# Designing a minibinder against pyridoxamine 5'-phosphate oxidase

The target is pyridoxamine 5'-phosphate oxidase from Alcaligenaceae.

Target sequence: MSEQSELLKHLQQLLRSKRSASFATLTNQGEPFVSMVPFAIDTQHAHFVIHISEFAAHTRYLLQRPTASLMLCTSEEEDKPVHDLSRVTFQVNAIAQERGTTSWAYYRDVYLNRFPDVEFMTHFKDFNFFALEITRIRQVAGFGAAKTLDVSEVQSLIKTL

Starting binder sequence: MSEAKRRALAVLERILEFFEIEPEVAERILREFARSGPSSDPLEEFIRIFDRVAEEFKRAGRS

The predicted pose of the binder on its target:
């Protein structure tokens, strides 16, 4: 198995096991702002999907500057060095979904497939679905140097999830 | 206030906090919900209050 195949295998495991990410947006002044968001995976288009309120700061930042990042990391364990933690950062562009469209209904279904217990949250008019289109991937898998992964190969992987 | 209403408020407060709703908006929503009378559908009442408060803040031009 090639080094690339091992990296993709580790990425697949991380995407299957993690349901939330550190989420970085840019303030109106261009400064970094970090928060946390749950996410679902659109396996048809290889997008991430988030559901966030317009009364949260990260949503207002995202609407003004649709450039963001998601970082997934394995959990810290008492006996494991922090420098060995497996993690990946996705650079993304956000695409807001307009309520009442077919696209909105599609992303609602994608999100609820992963989070079925939060259906009631989709009834808040001020919550928005965003599709997050991947533009760059940086992975640290804990068995090699950090790598920038090929976007098309990662997209192909996500479509098999 | 009833025990059921108190429990609903605690759940709603955690939801608003989780989604990082700005404190002045969240406080207003929780206050409006606490003042509402008994409801046969507390979740629908909460959604209605949330939507109303959200519209008021949008009209006031808050940022």
């Amino acid at each position: 198995m090639s080094e690339q195949s091992e990296l993709l295998k580790h990425l697949q495991q991380l995407l299957r096991s993690k349901r939330s990410a550190s989420f970085a947006t840019l303030t109106n002044q261009g400064e970094p702002f970090v928060s946390m968001v749950p996410f679902a995976i659109d396996t048809q288009h290889a997008h991430f999907v988030i559901h966030i309120s317009e009364f949260a700061a990260h949503t207002r930042y995202l609407l003004q500057r649709p450039t963001a990042s998601l970082m997934l990391c394995t959990s810290e364990e008492e006996d494991k060095p922090v420098h060995d933690l497996s993690r990946v950062t996705f650079q993304v562009n956000a695409i807001a979904q307009e309520r009442g469209t077919t696209s909105w209904a599609y992303y609602r279904d994608v999100y609820l497939n992963r989070f079925p217990d939060v259906e009631f949250m989709t009834h808040f008019k001020d919550f928005n679905f965003f599709a997050l289109e991947i533009t760059r991937i940086r992975q640290v898998a804990g068995f090699g140097a950090a790598k920038t992964l090929d976007v098309s190969e990662v997209q192909s992987l996500i479509k098999t999830l | 206030m009833s025990e059921a209403k108190r429990r609903a408020l605690a759940v709603l407060e955690r939801i608003l906090e989780f989604f990082e709703i700005e404190p002045e908006v969240a406080e207003r929503i929780l206050r409006e919900f606490a003042r509402s009378g008994p409801s046969s559908d507390p979740l629908e009442e909460f959604i209605r209050i949330f939507d109303r408060v959200a519209e008021e803040f949008k009209r006031a031009g808050r940022s």

All structures and binding effects described here are computed, not measured.

## 1. Ile47 to Val

Changing the binder's Ile47 to Val is predicted to be affinity-neutral. The shorter helix 3 side chain keeps its contact with target Phe124 and adds His123, while binder Phe50 loses target Asp126. Either branched hydrocarbon appears to fit, and the starting design remains the running best.

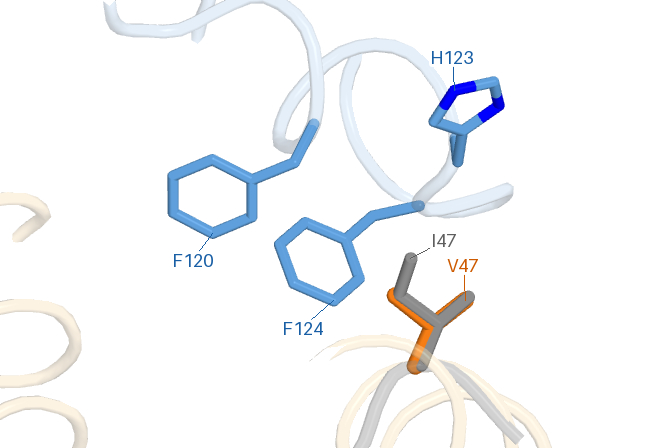
Ile47 to Val beside Phe120, His123 and Phe124, with the old side chain gray, the new one orange and target residues blue. Throughout, dashed lines are the polar contacts of just the one model drawn; only those that persist from model to model count as bonds in the text.

## 2. Val25 to Arg

Computationally, the binder carrying Val25 to Arg binds less favorably than the running best. Valine in helix 2 rests against target Phe55, whereas the variant cannot be placed reliably. A long, charged side chain probably suits this nonpolar contact poorly. Val25 stays.

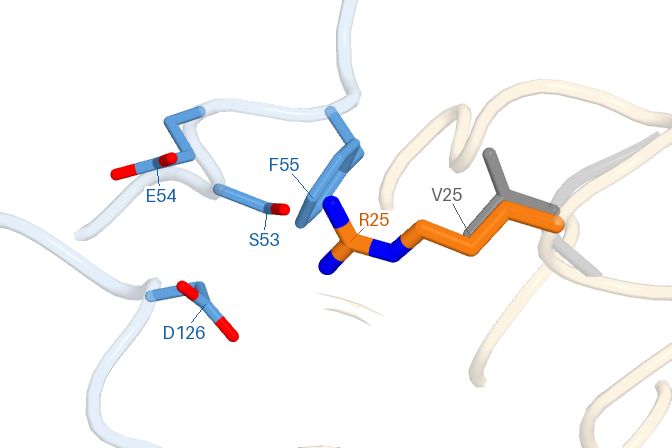
Val25 to Arg, overlaid on the earlier pose, near target Ser53, Glu54, Phe55 and Asp126.

## 3. Lys58 to Arg

Predicted binding strength for the Lys58 to Arg variant seems level with the running best. Arginine in helix 3 gives up lysine's contact with target Phe55 but preserves the salt bridge to Glu54, which either positive group can supply. Lys58 stays.

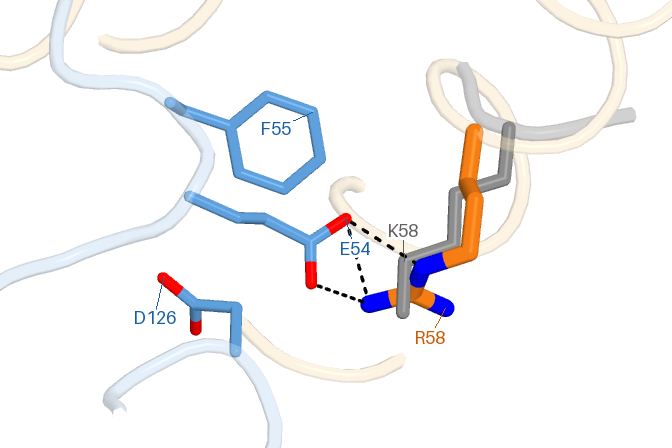
Lys58 to Arg near target Glu54, Phe55 and Asp126.

## 4. Phe19 to His

The Phe19 to His variant shows greatly improved binding in the model. The smaller, more polar ring in helix 1 still meets target Met121 and Phe127 and now reaches Pro38.

The binder may be seating better as a whole: its Leu12, Ile21 and Glu22 gain contacts with target Phe120, Phe127 and Phe55, respectively. Binder Phe50 loses target Phe127, but Asp51 no longer lies near the like charge of target Asp126. This variant becomes the running best.

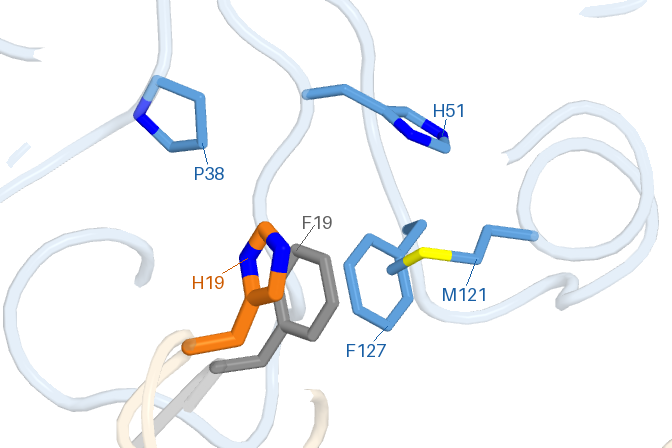
Phe19 to His among target Pro38, His51, Met121 and Phe127.

## 5. Phe50 to Leu

The expected consequence of Phe50 to Leu is preserved binding. Leucine in helix 3 keeps target Phe124 but lets go of Asp126, and binder Ile21 loses target Phe55. Nonpolar bulk without a ring seems sufficient here. Phe50 stays.

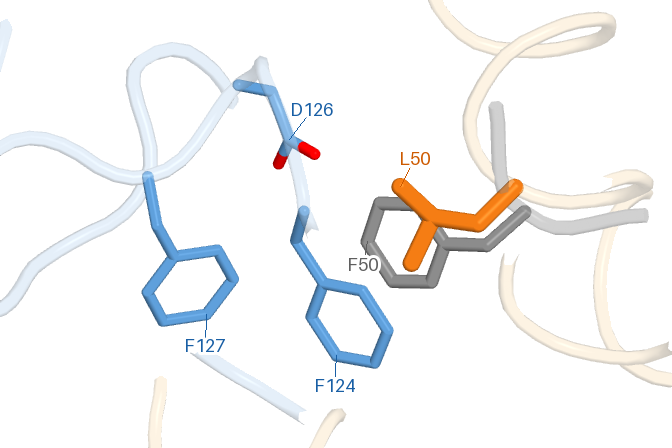
Phe50 to Leu near target Phe124, Asp126 and Phe127.

## 6. Phe18 to Ile

Phe18 to Ile is predicted to be strongly affinity-reducing. The helix 1 ring lies across target Met36, Val37 and Pro38, where isoleucine finds no lasting contact. The contacts recently gained by binder Leu12, His19 and Ile21 also disappear, and Asp51 again approaches target Asp126. The ring may anchor the whole arrangement, and it stays.

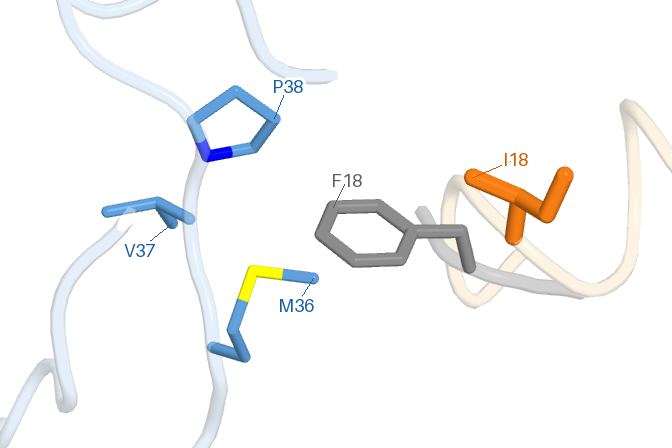
Phe18 to Ile beside target Met36, Val37 and Pro38.

## 7. Phe57 to Ile

In the calculations, the binder carrying Phe57 to Ile binds less well than the running best. Both helix 3 side chains touch target Phe55, which gains binder Phe50 as a neighbor and loses Lys58. Losing ring-to-ring packing may cost something in this setting, though the contacts leave the cause uncertain. Phe57 stays.

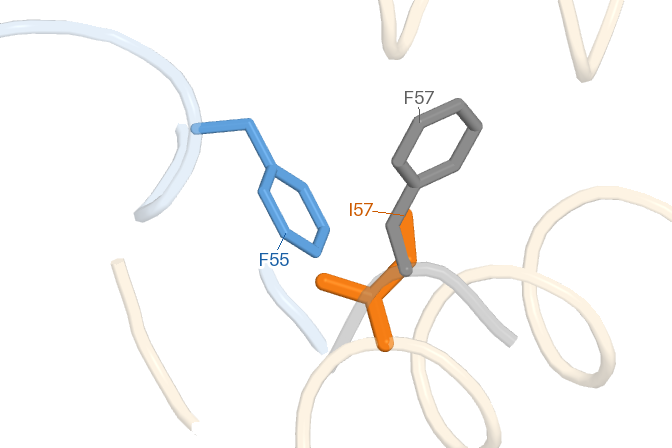
Phe57 to Ile against target Phe55.

## 8. Phe57 to Asp

Computed binding strength for the Phe57 to Asp variant seems far lower than for the running best. Aspartate still touches target Phe55, but a carboxylate is probably a poor partner for a nonpolar ring. Binder Leu12, His19 and Ile21 each lose a contact, and Asp51 nears target Asp126. The change is discarded.

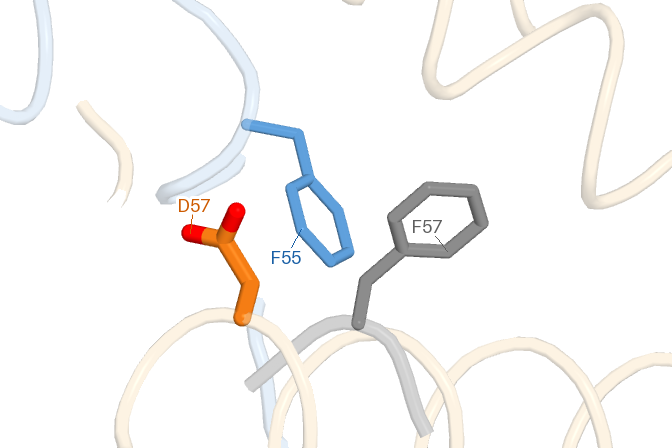
Phe57 to Asp against target Phe55.

## 9. Glu22 to Phe, Leu43 to Arg, Phe46 to Lys and Lys58 to Arg

The variant with these four changes shows essentially unchanged binding in the model. In the binder's loop, Phe22 keeps the backbone hydrogen bond to target Phe55 and trades the Arg60 salt bridge for packing along Phe55, Ala56, Ala57 and Arg60.

In helix 3, Arg43 exchanges target Phe120 for a salt bridge to Glu119 and a hydrogen bond to His123. Lys46 only grazes target Phe124, which phenylalanine pressed against, and Arg58 still pairs with target Glu54. Gains and losses may cancel, and none of the changes is kept.

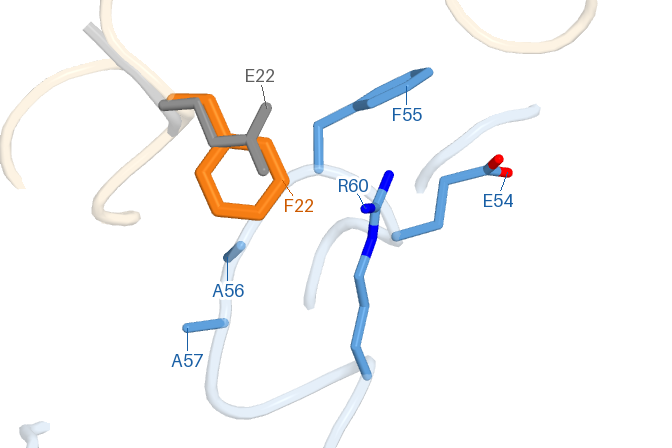
Glu22 to Phe near target Glu54, Phe55, Ala56, Ala57 and Arg60.

## 10. Leu12 to Glu and His19 to Phe

The predicted consequence of Leu12 to Glu with His19 to Phe is greatly weakened binding. No dependable pose emerges. The pair undoes the favorable histidine change and puts a negative charge where helix 1 met target Phe120. Their effects cannot be separated, and both are discarded.

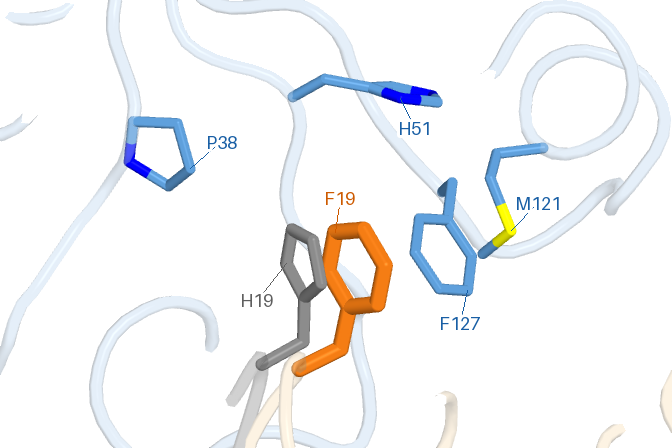
His19 to Phe with target Pro38, His51, Met121 and Phe127.

## 11. Phe18 to Met

Phe18 to Met is computed to be strongly affinity-reducing. Like isoleucine, methionine fails to hold target Met36, Val37 and Pro38, and binder His19 again loses target Pro38. Hydrophobicity alone seems insufficient, suggesting that the broad, rigid ring matters. Phe18 stays.

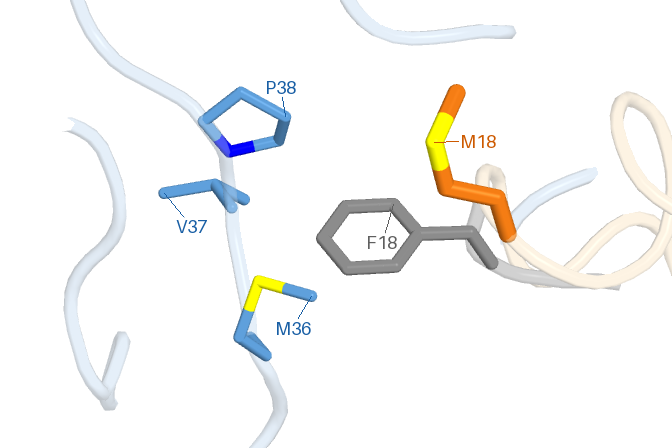
Phe18 to Met beside target Met36, Val37 and Pro38.

## 12. Leu43 to Asn and Asp51 to Asn

Computationally, the binder carrying Leu43 to Asn and Asp51 to Asn binds far more favorably than the running best. Asp51 only brushed the target, whereas Asn51 hydrogen-bonds to the backbone of target His123 and Lys125 and rests against Lys125. An amide can donate hydrogen bonds and carries no charge to repel target Asp126.

Meanwhile, binder positions 43 and 15 lose target Phe120. The new hydrogen bonds are a plausible explanation, but neither change is tested alone. Both enter the running best.

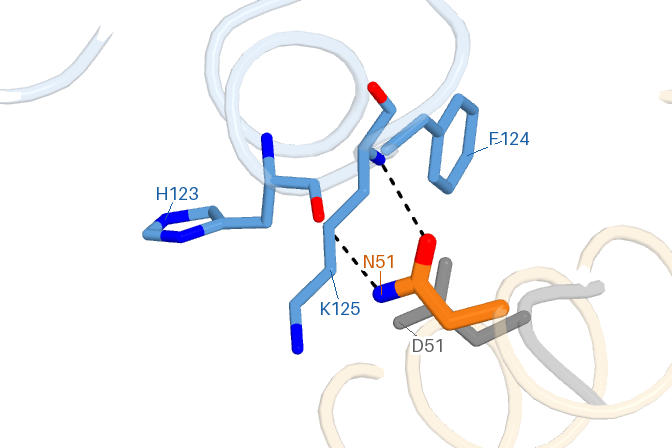
Asp51 to Asn beside target His123, Phe124 and Lys125.

## 13. Leu12 to Arg

Predicted binding strength for the Leu12 to Arg variant seems higher than for the running best. Leucine touched target Phe120, while arginine has no persistent partner, so the contacts do not explain the gain. Arg12 is carried forward.

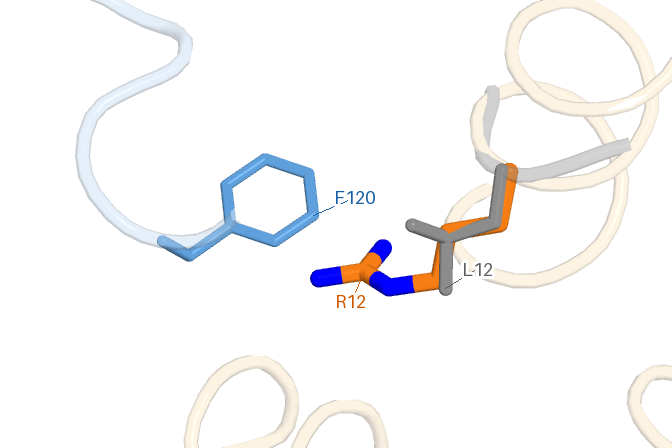
Leu12 to Arg near target Phe120.

## 14. Phe18 to Leu and Ile47 to Phe

The variant with Phe18 to Leu and Ile47 to Phe shows sharply reduced binding in the model. Its placement is uncertain. Earlier variants suggest that losing the ring at 18 could be enough, although Phe47 may also crowd target Phe120, His123 and Phe124. Neither change is kept.

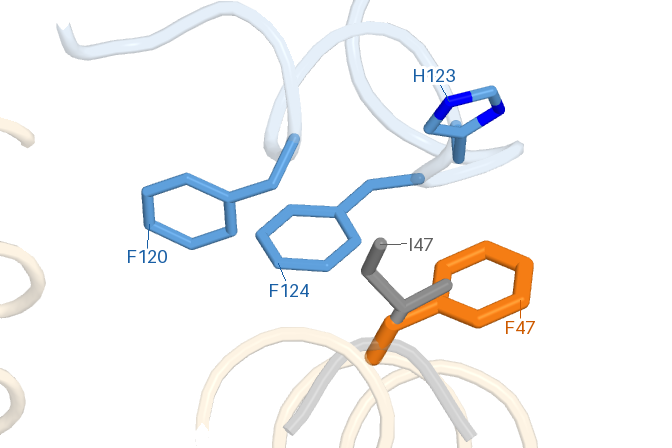
Ile47 to Phe with target Phe120, His123 and Phe124.

## 15. Glu27 to Asp

The expected consequence of Glu27 to Asp is preserved binding. Neither side chain at this helix 2 position engages the target consistently, and the charge is the same. Glu27 stays.

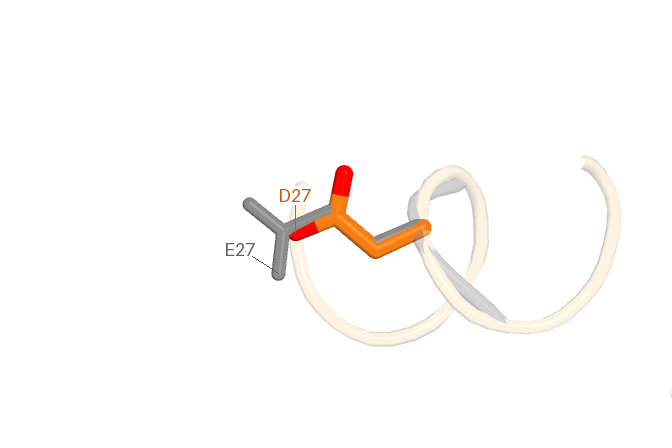
Glu27 to Asp, with no target residue near enough to draw.

## 16. Ser36 to Gly, Ile47 to Val, Phe57 to Val and Gly61 to Arg

Together, these four changes are predicted to be affinity-enhancing. Loop position 36 remains out of contact, and Val47 keeps target Phe120, His123 and Phe124. Val57 still meets target Phe55, which Arg61 now brushes, while binder Phe18 loses target Val37.

The contacts offer no clear cause for the gain, but in this combination position 57 does not need a ring. All four changes enter the running best.

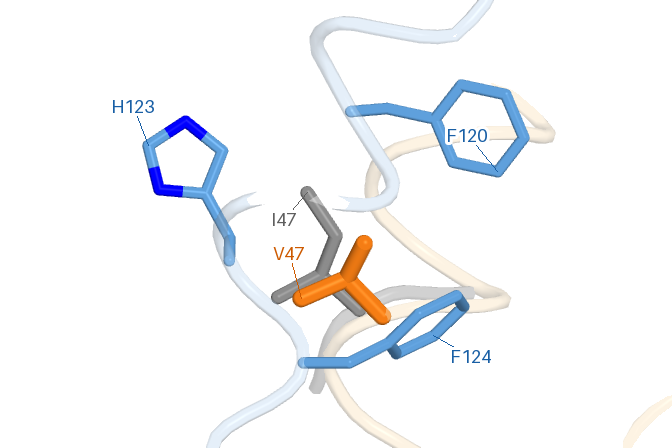
Ile47 to Val beside target Phe120, His123 and Phe124.

## 17. Phe18 to Gly, Glu22 to Arg, Phe46 to His and Val57 to Met

In the calculations, the binder carrying these four changes binds far less favorably than the running best. It has no reliable pose. Gly18 removes the ring over target Met36 and Pro38, and Arg22 replaces the partner of target Arg60 with a like charge. His46 and Met57 alter side chains facing the target's phenylalanines. No single cause is isolated, and all are discarded.

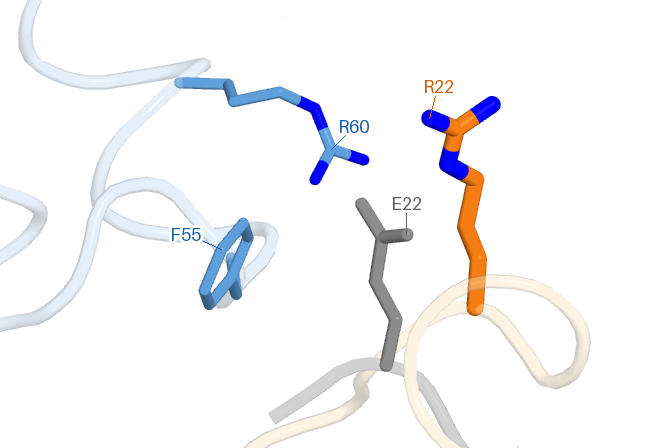
Glu22 to Arg near target Phe55 and Arg60.

## 18. Glu20 to Lys, Ile21 to Thr, Val25 to Asp and Phe50 to Tyr

Computed binding strength for this four-change variant seems far lower than for the running best. The pose shifts, and Lys20 loses the faint contacts glutamate had. Thr21 and Asp25 leave target Phe55, Thr21 also leaves Phe127, and binder Glu22 loses its backbone hydrogen bond.

Tyr50 trades target Phe127 for a hydrogen bond to Asp126, which apparently cannot offset the lost nonpolar packing. The running best is unchanged.

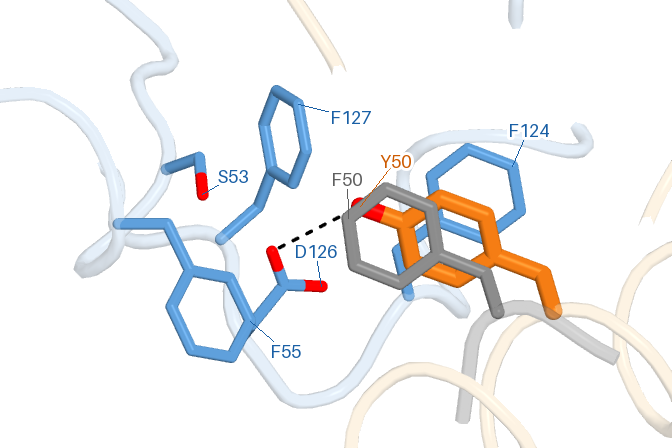
Phe50 to Tyr among target Ser53, Phe55, Phe124, Asp126 and Phe127.

## 19. Asn43 to Met

The Asn43 to Met variant shows greatly reduced binding in the model. Asparagine touches target Phe120 in the running best, and methionine does too, so the contacts do not account for the drop. Asn43 stays.

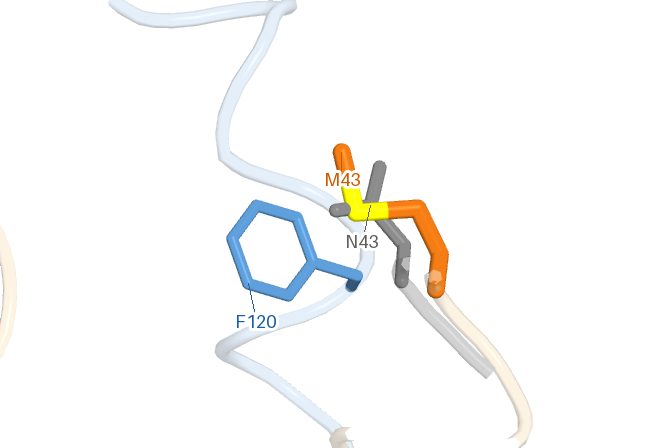
Asn43 to Met beside target Phe120.

## The final design and what the target favors

Variant 16 is the best overall, with a confidently modelled interface and far better predicted binding than the starting design. It carries Arg12, His19, Gly36, Asn43, Val47, Asn51, Val57 and Arg61.

Final binder sequence: MSEAKRRALAVRERILEFHEIEPEVAERILREFARGGPSSDPNEEFVRIFNRVAEEVKRARRS

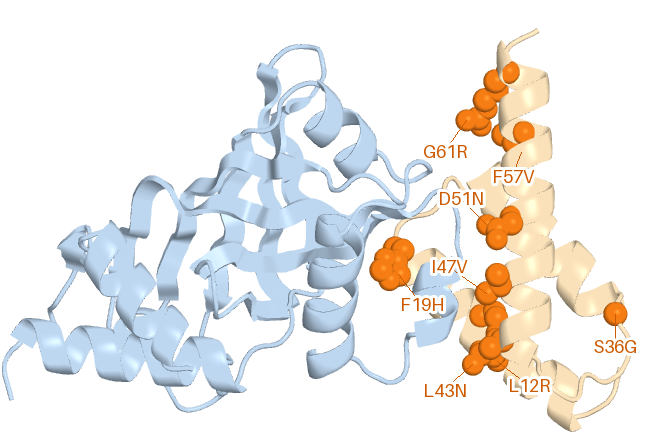
The final complex, with the target pale blue, the binder pale orange and side chains that differ from the start as orange spheres.

The predictions favor a binder that covers the target's nonpolar patches. Helix 1 should present phenylalanine at 18 to target Met36 and Pro38, and histidine at 19 to Pro38, Met121 and Phe127. Binder Ile21, Val25, Ala54 and Val57 surround target Phe55, while Phe46, Val47 and Phe50 cover target Phe124 and its neighbors. Isoleucine at 47 and leucine at 50 are also tolerated.

Polar contacts complete the modelled interface. Binder Glu22 bonds to the backbone of target Phe55 and pairs with Arg60, and binder Lys58 now pairs with target Asp126. The neutral amide of Asn51, adopted together with Asn43, bonds to the target backbone at His123 and Lys125.

The predictions argue against removing the ring at 18, placing charges against target Phe55 from positions 25 or 57, and using methionine at 43.